The target is a 2Fe-2S ferredoxin-type domain-containing protein from Myxococcales.

Target sequence: MPEITFESSDGSQKKTVNAPEGGALADLCDDHAAPIPFSCRSASCATCHIEVIEGADALLPPEEEELDVLDAVCSKPPKYRLACCAKLRAGAGKVIVRAQNEY

Starting minibinder sequence: SFRRRFERILRRLRVSEKHREEMEELLERLRRELSEELMEEIVDLMEFIAEEGEREHREIRRRMKKIMKNGLPPELRKMIVKLFDIIFHYLNQ

A model of the two together, with the target as the first chain:
């Protein structure tokens, strides 16, 4: 099943979304009230920093701006991403991501 | 002084008391660990963001990258990022 689960940083909140067409994680989070915090939405901060628990290969590779922010927080793709920059491939298998921050 | 400039930033962004205390602690720890030149770059960028907001993302990213290229240990880099995460939180309210 092409689904993605978003988990809050402490694991207390989870939202699972069926996303057969894929799409930007920020849009999926907005549309479904997923528990991932956002601020700048432009790779200028690390608020939306996530760990990819499962299914990292289902996310399109990061571009340079995302890589710069991940390096600043000592994180490496594909295990760590910025949710505001990440896009889910269409027809992807199961994906699980967890926020590294809270509001 | 850095403290006065910092207080002006917090006031402009209407930062809550909880986050103010956290940011003050981070700033003091960074002040003890970083050169005065690097602290100036950090505070100057905070002022720039507070004044210009989201309009200058490309310049903000460039200046942050320059700050991070100073061979800083992970602990200090994360503290710097935390300061800016908080600033962006209040900027986008």
């Amino acid at each position: 099943m092409p689904e993605i689960t978003f988990e809050s940083s402490d694991g207390s909140q989870k939202k699972t979304v069926n996303a057969p067409e894929g799409g930007a994680l920020a849009d999926l989070c907005d549309d479904h009230a997923a528990p991932i915090p956002f601020s700048c939405r432009s790779a200028s901060c690390a608020t939306c920093h996530i760990e990819v628990i499962e299914g990292a290969d289902a996310l399109l590779p990061p571009e340079e701006e995302e890589l710069d922010v991940l390096d600043a927080v000592c994180s490496k793709p594909p295990k760590y991403r910025l949710a505001c920059c990440a896009k889910l491939r269409a027809g992807a298998g199961k994906v699980i991501v967890r926020a590294q921050n809270e509001y | 002084s850095f403290r006065r400039r910092f207080e002006r930033i917090l006031r402009r962004l209407r930062v809550s008391e909880k986050h103010r205390e956290e940011m003050e602690e981070l700033l003091e720890r960074l002040r003890r660990e970083l050169s005065e030149e690097l602290m100036e770059e950090i505070v100057d960028l905070m002022e720039f963001i507070a004044e210009e907001g989201e309009r200058e993302h490309r310049e903000i990213r460039r200046r942050m990258k320059k700050i991070m290229k100073n061979g800083l240990p992970p602990e200090l880099r994360k503290m710097i990022v935390k300061l800016f995460d908080i600033i962006f939180h209040y900027l986008n309210q």

All structures and outcomes described here were predicted computationally, and none has been tested by experiment.

With V81I, the binder was predicted to bind the target less readily than the starting design. V81, in the binder's fifth helix, had rested against target A72 and V73, whereas isoleucine kept only V73. The extra carbon probably fitted this small hydrophobic patch less well, and valine was retained.

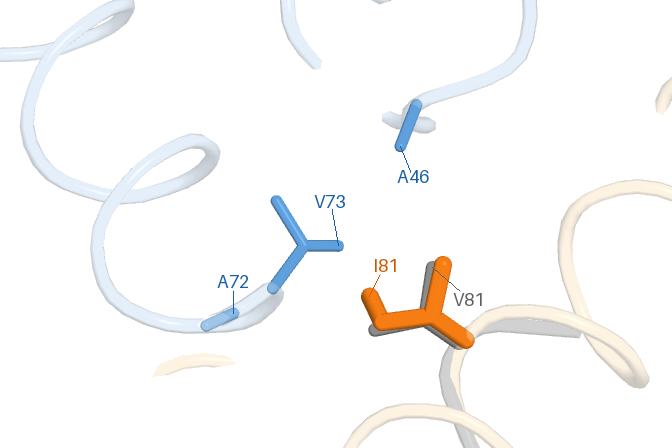
V81I beside target A46, A72 and V73, with the old side chain in gray, the new one in orange and target residues in blue. Each close-up shows one of several predicted models, with close polar atoms joined by dashes; only those that persist from model to model count as bonds in the text.

Taken alone, the R77L variant was expected to bind far less tightly than the starting design. R77, also in helix 5, had only grazed target D71, A72 and C74, yet with leucine the binder could not be placed reliably. Such light contacts did not explain the loss, although a positive charge near D71 may have mattered.

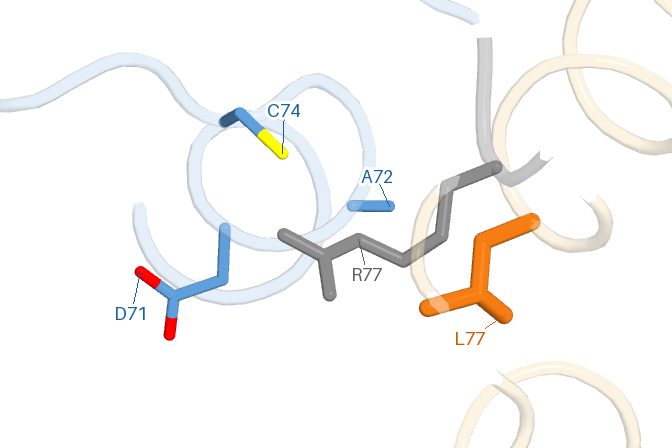
R77L with target D71, A72 and C74.

P74V was predicted to make the binder less potent at binding the target. Valine touched target C74 as proline had, but binder K78 lost its own contact with that cysteine. The rigid proline may have helped to position the beginning of helix 5, and it was kept.

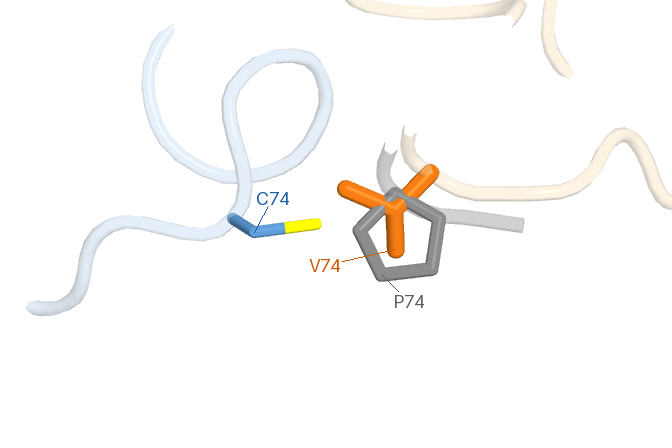
P74V next to target C74.

Carrying R61E, the binder was predicted to bind much less readily. From helix 4, R61 had hydrogen-bonded to the backbone of target S42 and lain against A43, S44 and E65. The variant had no dependable binding mode. Glutamate cannot donate that hydrogen bond and would probably be repelled by target E65.

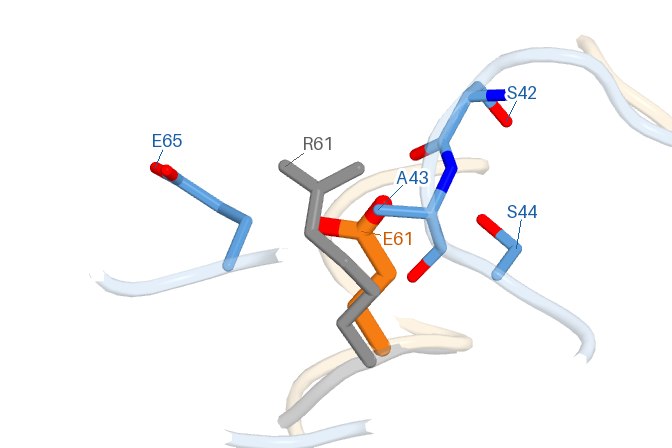
R61E, laid onto the earlier design's pose, with target S42, A43, S44 and E65.

The design combining K65N, D85V and N92L was expected to bind far less tightly than the starting design. Binder K65 had formed salt bridges with target E64 and D68, while D85 and N92 had hydrogen-bonded to the backbone of target A46 and S39, respectively. The mutations removed the charge or polar groups involved, and no reliable complex emerged. Their separate effects could not be distinguished.

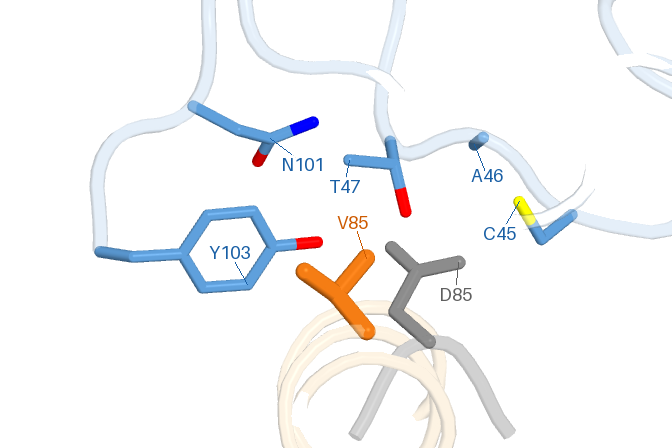
D85V with target C45, A46, T47, N101 and Y103.

K78E was predicted to leave the binder much less potent. K78, in helix 5, had leaned against target C74, and with glutamate the binder's placement became uncertain. That contact alone hardly accounted for the result, but the charge reversal may have been unfavorable near a target helix bearing D68 and D71.

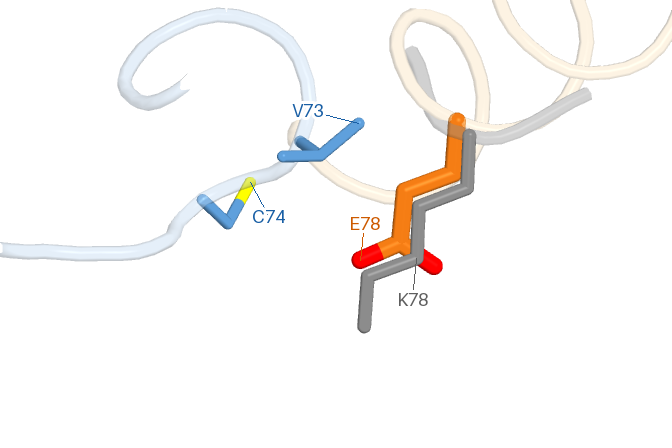
K78E near target V73 and C74.

With K65G, F88Y and H89N together, the binder was predicted to bind far less readily, and the starting design remained the best design so far. Glycine removed the salt bridges of binder K65 and could have loosened helix 4. Tyrosine added a hydroxyl where F88 had met target C40, S44 and C45, while H89 had only brushed target S39 and Y103. No convincing complex was obtained, and no single mutation could be blamed.

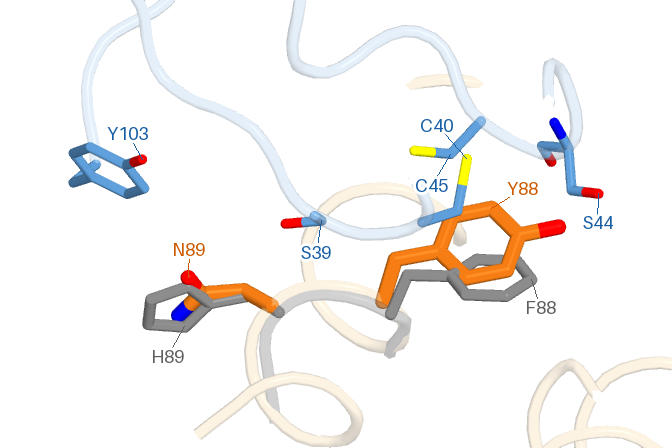
F88Y and H89N, laid onto the earlier design's pose, with target S39, C40, S44, C45 and Y103.

On its own, the L45E variant was expected to bind more tightly than the starting design, and it became the best design so far. Neither leucine nor glutamate at this helix 3 position made steady contact with the target. Elsewhere, binder R61 gained a hydrogen bond to the backbone of target A43, and binder M64 settled against target V69 and A72. Binder R61, K65 and K78 lost contacts with target S44, E64 and C74, respectively. The benefit was presumably indirect, perhaps from a shift in how the helices sat.

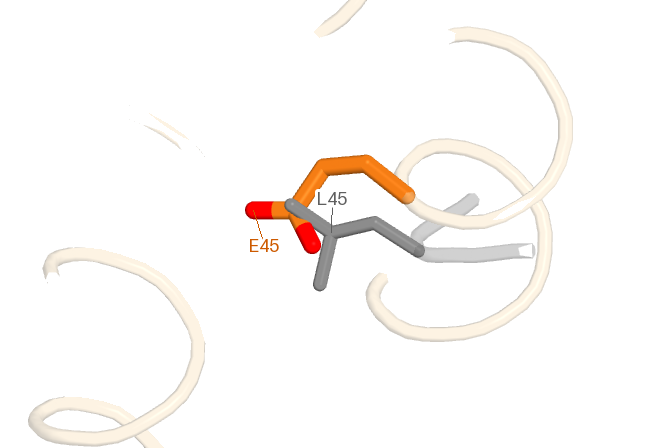
L45E, with no target residue close enough to be drawn.

K65Y, added to the L45E design, was predicted to render the binder far less potent. Binder K65 had still lain alongside target D68 and formed a salt bridge with it, whereas the tyrosine variant found no reliable placement. A bulky, neutral ring was probably a poor substitute for a flexible cation at this acidic surface.

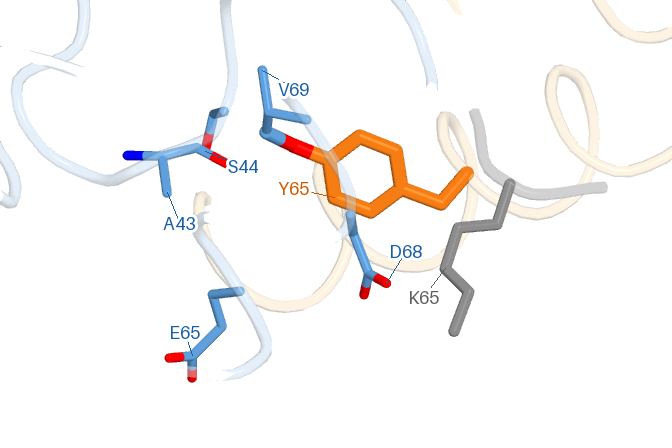
K65Y with target A43, S44, E65, D68 and V69.

With K66R, the binder was predicted to bind more readily than the L45E design. Neither lysine nor arginine at this helix 4 position touched the target consistently, but a hydrogen bond appeared between binder K82 and target Y103. The contacts did not reveal how this conservative mutation acted. The best design so far now carried L45E and K66R.

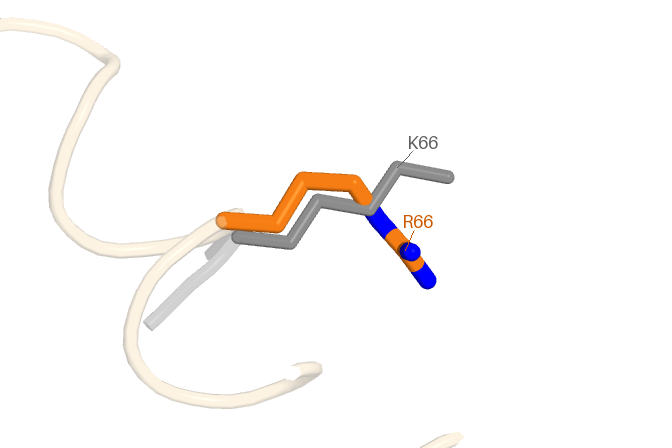
K66R, with no target residue near enough to be shown.

Taken alone, the F88M variant was expected to bind much less tightly than the best design so far. The ring of F88, late in helix 5, had covered target C40, S44 and C45, and the methionine variant gave no trustworthy complex. In this background, a flexible side chain may have held that loop less securely than the ring.

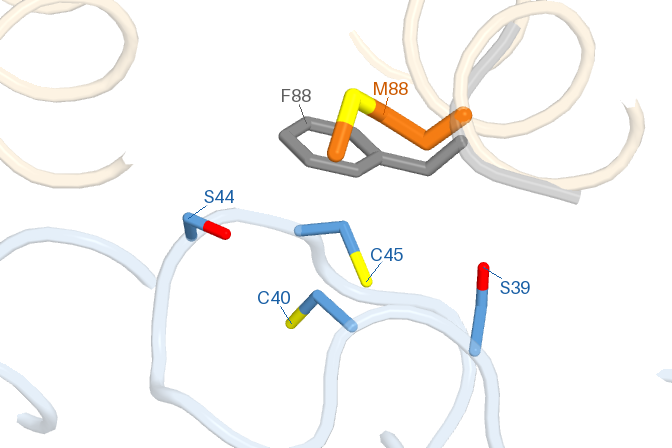
F88M with target S39, C40, S44 and C45.

D85E was predicted to make the binder far less potent. D85, in helix 5, had touched target A46 and hydrogen-bonded to its backbone, but with glutamate the binding mode was unresolved. Because the charge was unchanged, the result suggested that this hydrogen bond depended on the shorter reach of aspartate.

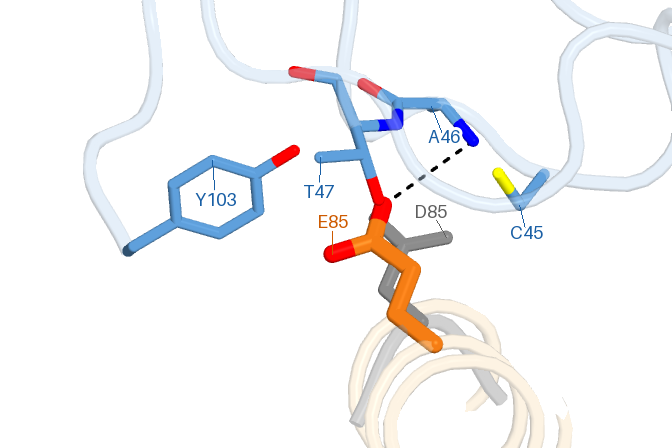
D85E beside target C45, A46, T47 and Y103.

Bearing R61S, the binder was predicted to bind much less readily. Binder R61 had hydrogen-bonded to the backbone of target S42 and A43 and touched E65, and the serine variant could not be positioned with confidence. Serine introduced no negative charge, so repulsion alone could not explain both this result and R61E. The length and donor groups of arginine probably mattered.

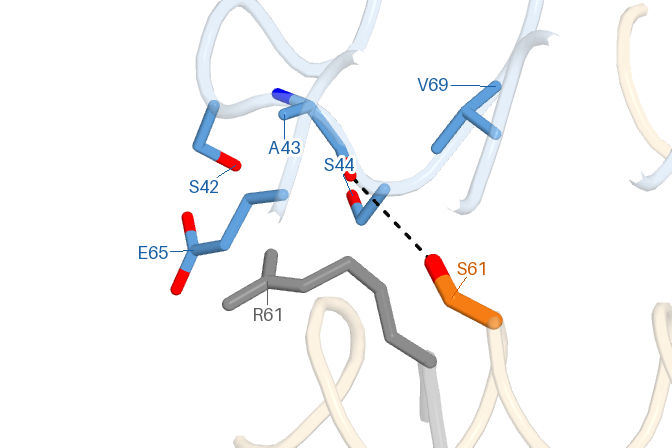
R61S with target S42, A43, S44, E65 and V69.

The design combining R61H, K78E and F88V was expected to bind far less tightly than the best design so far. It shortened the side chain that reached the backbone of target S42 and A43, reversed the charge beside target V73, and removed the ring over target C40, S44 and C45. No stable arrangement was identified. K78E had already been unfavorable alone, so little could be inferred about the other mutations.

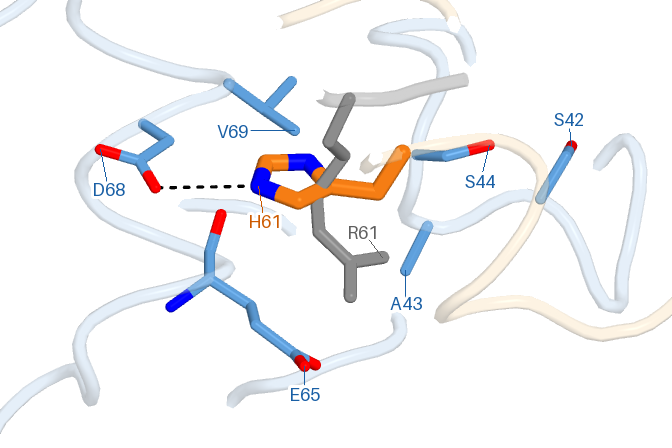
R61H with target S42, A43, S44, E65, D68 and V69.

I60A, P74E and R77H together were predicted to leave the binder much less potent. Binder I60 had only skimmed target S44, and P74 had rested on target C74. In the best design so far, R77 also touched C74, formed a salt bridge with target D71 and hydrogen-bonded to its backbone. The variant's placement was unreliable, possibly because it lost a cation and gained an anion near D71, although no mutation was isolated.

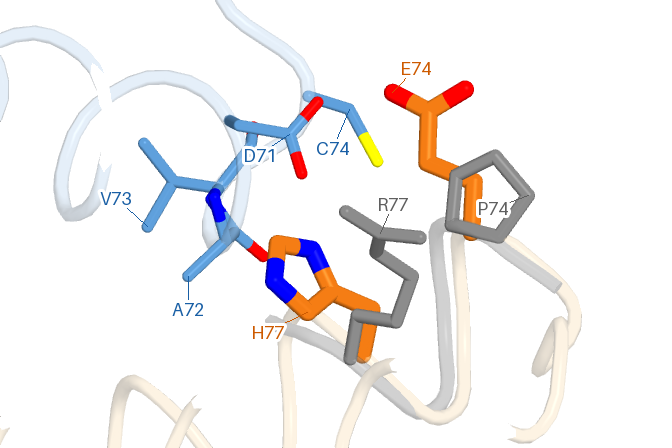
R77H and P74E, laid onto the earlier design's pose, with target D71, A72, V73 and C74.

With H57Q, K65H and R77I, the binder was predicted to bind far less readily. Binder H57 had hydrogen-bonded to target S42, and K65 and R77 had paired with target D68 and D71. No credible complex remained. The loss of these salt bridges was a plausible cause and agreed with K65Y and R77L, leaving the effect of H57Q unknown.

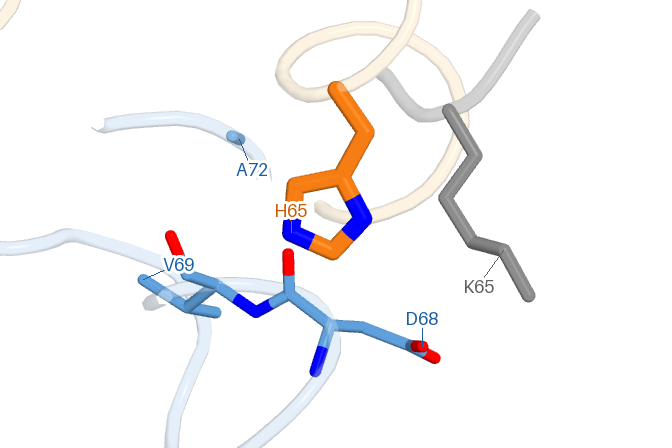
K65H near target D68, V69 and A72.

The variant carrying H19M, I86V and H89D was expected to bind much less tightly than the best design so far. Binder H19, in helix 2, and H89 had both lain against target Y103, with I86 at its fringe. None of the replacements held that contact, and binder K82 lost its hydrogen bond to Y103. Binder D89 and N92 formed new hydrogen bonds with target S39, which apparently did not compensate.

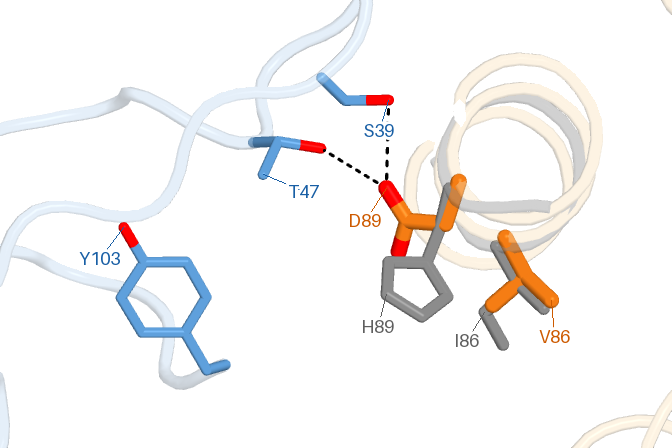
H89D and I86V with target S39, T47 and Y103.

P73S, F88M and L91V together were predicted to render the binder more potent than the L45E and K66R design, and all were kept. Binder positions 73, in a loop, and 91, in helix 5, made no steady target contact before or after. M88 covered target C40, S44 and C45 as phenylalanine had, and its backbone hydrogen-bonded to target S39. Binder H57 gained a hydrogen bond to target S44, which I60 also now contacted, while binder K82 and H89 released target Y103. Because F88M alone had been strongly unfavorable, P73S, L91V or both presumably allowed methionine to fit.

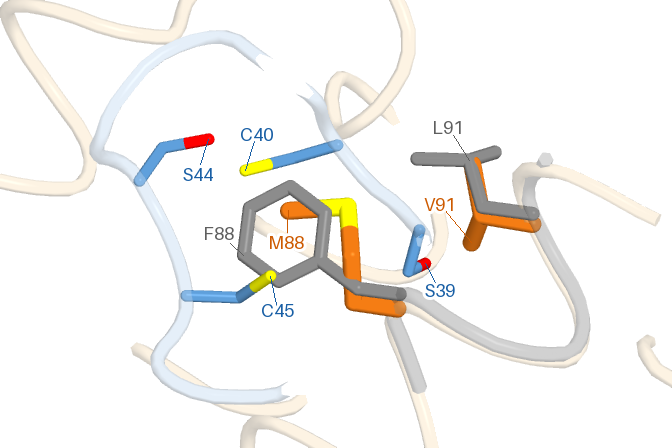
F88M and L91V with target S39, C40, S44 and C45.

This design, carrying L45E, K66R, P73S, F88M and L91V, was the best overall. Its interface was modelled with confidence, and it was predicted to bind far better than the starting design.

Final sequence: SFRRRFERILRRLRVSEKHREEMEELLERLRRELSEELMEEIVDEMEFIAEEGEREHREIRRRMKRIMKNGLSPELRKMIVKLFDIIMHYVNQ

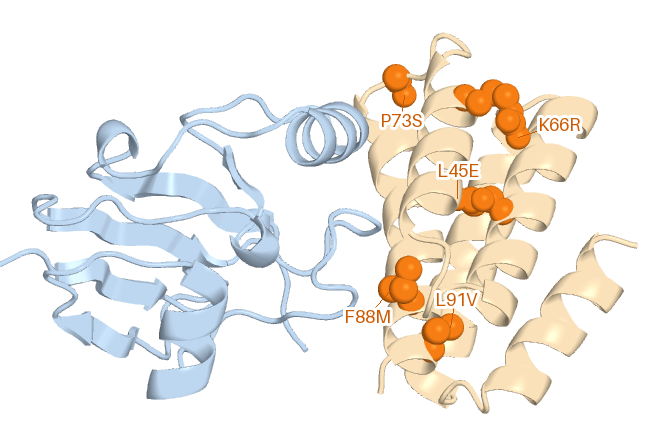
The whole final complex, with the target in pale blue, the binder in pale orange and side chains that differ from the start as orange spheres.

The predictions favored an interface carried by binder helices 4 and 5. At the target's S39–A46 loop, they favored hydrogen-bonding side chains of suitable reach: H57 for target S42 and S44, R61 for the backbone of S42 and A43, and the short D85 for the backbone of A46. Binder position 88 needed a large nonpolar side chain over target C40, S44 and C45, with methionine favored only alongside P73S and L91V. Along the target's acidic helix, the predictions favored long cations at binder K65 and R77, paired with target D68 and D71, and nonpolar contacts from binder M64, M68, V81 and P74 across target V69, A72, V73 and C74.

Changes to avoid were glutamate at binder position 61 or 78, loss of the basic side chain at 61, 65 or 77, lengthening of D85 or V81, and valine in place of P74. Contact with target Y103 was dispensable in the best design. Every design that improved predicted binding included a mutation outside the contact surface, so the predictions favored preserving the main contacts while varying the positions around them.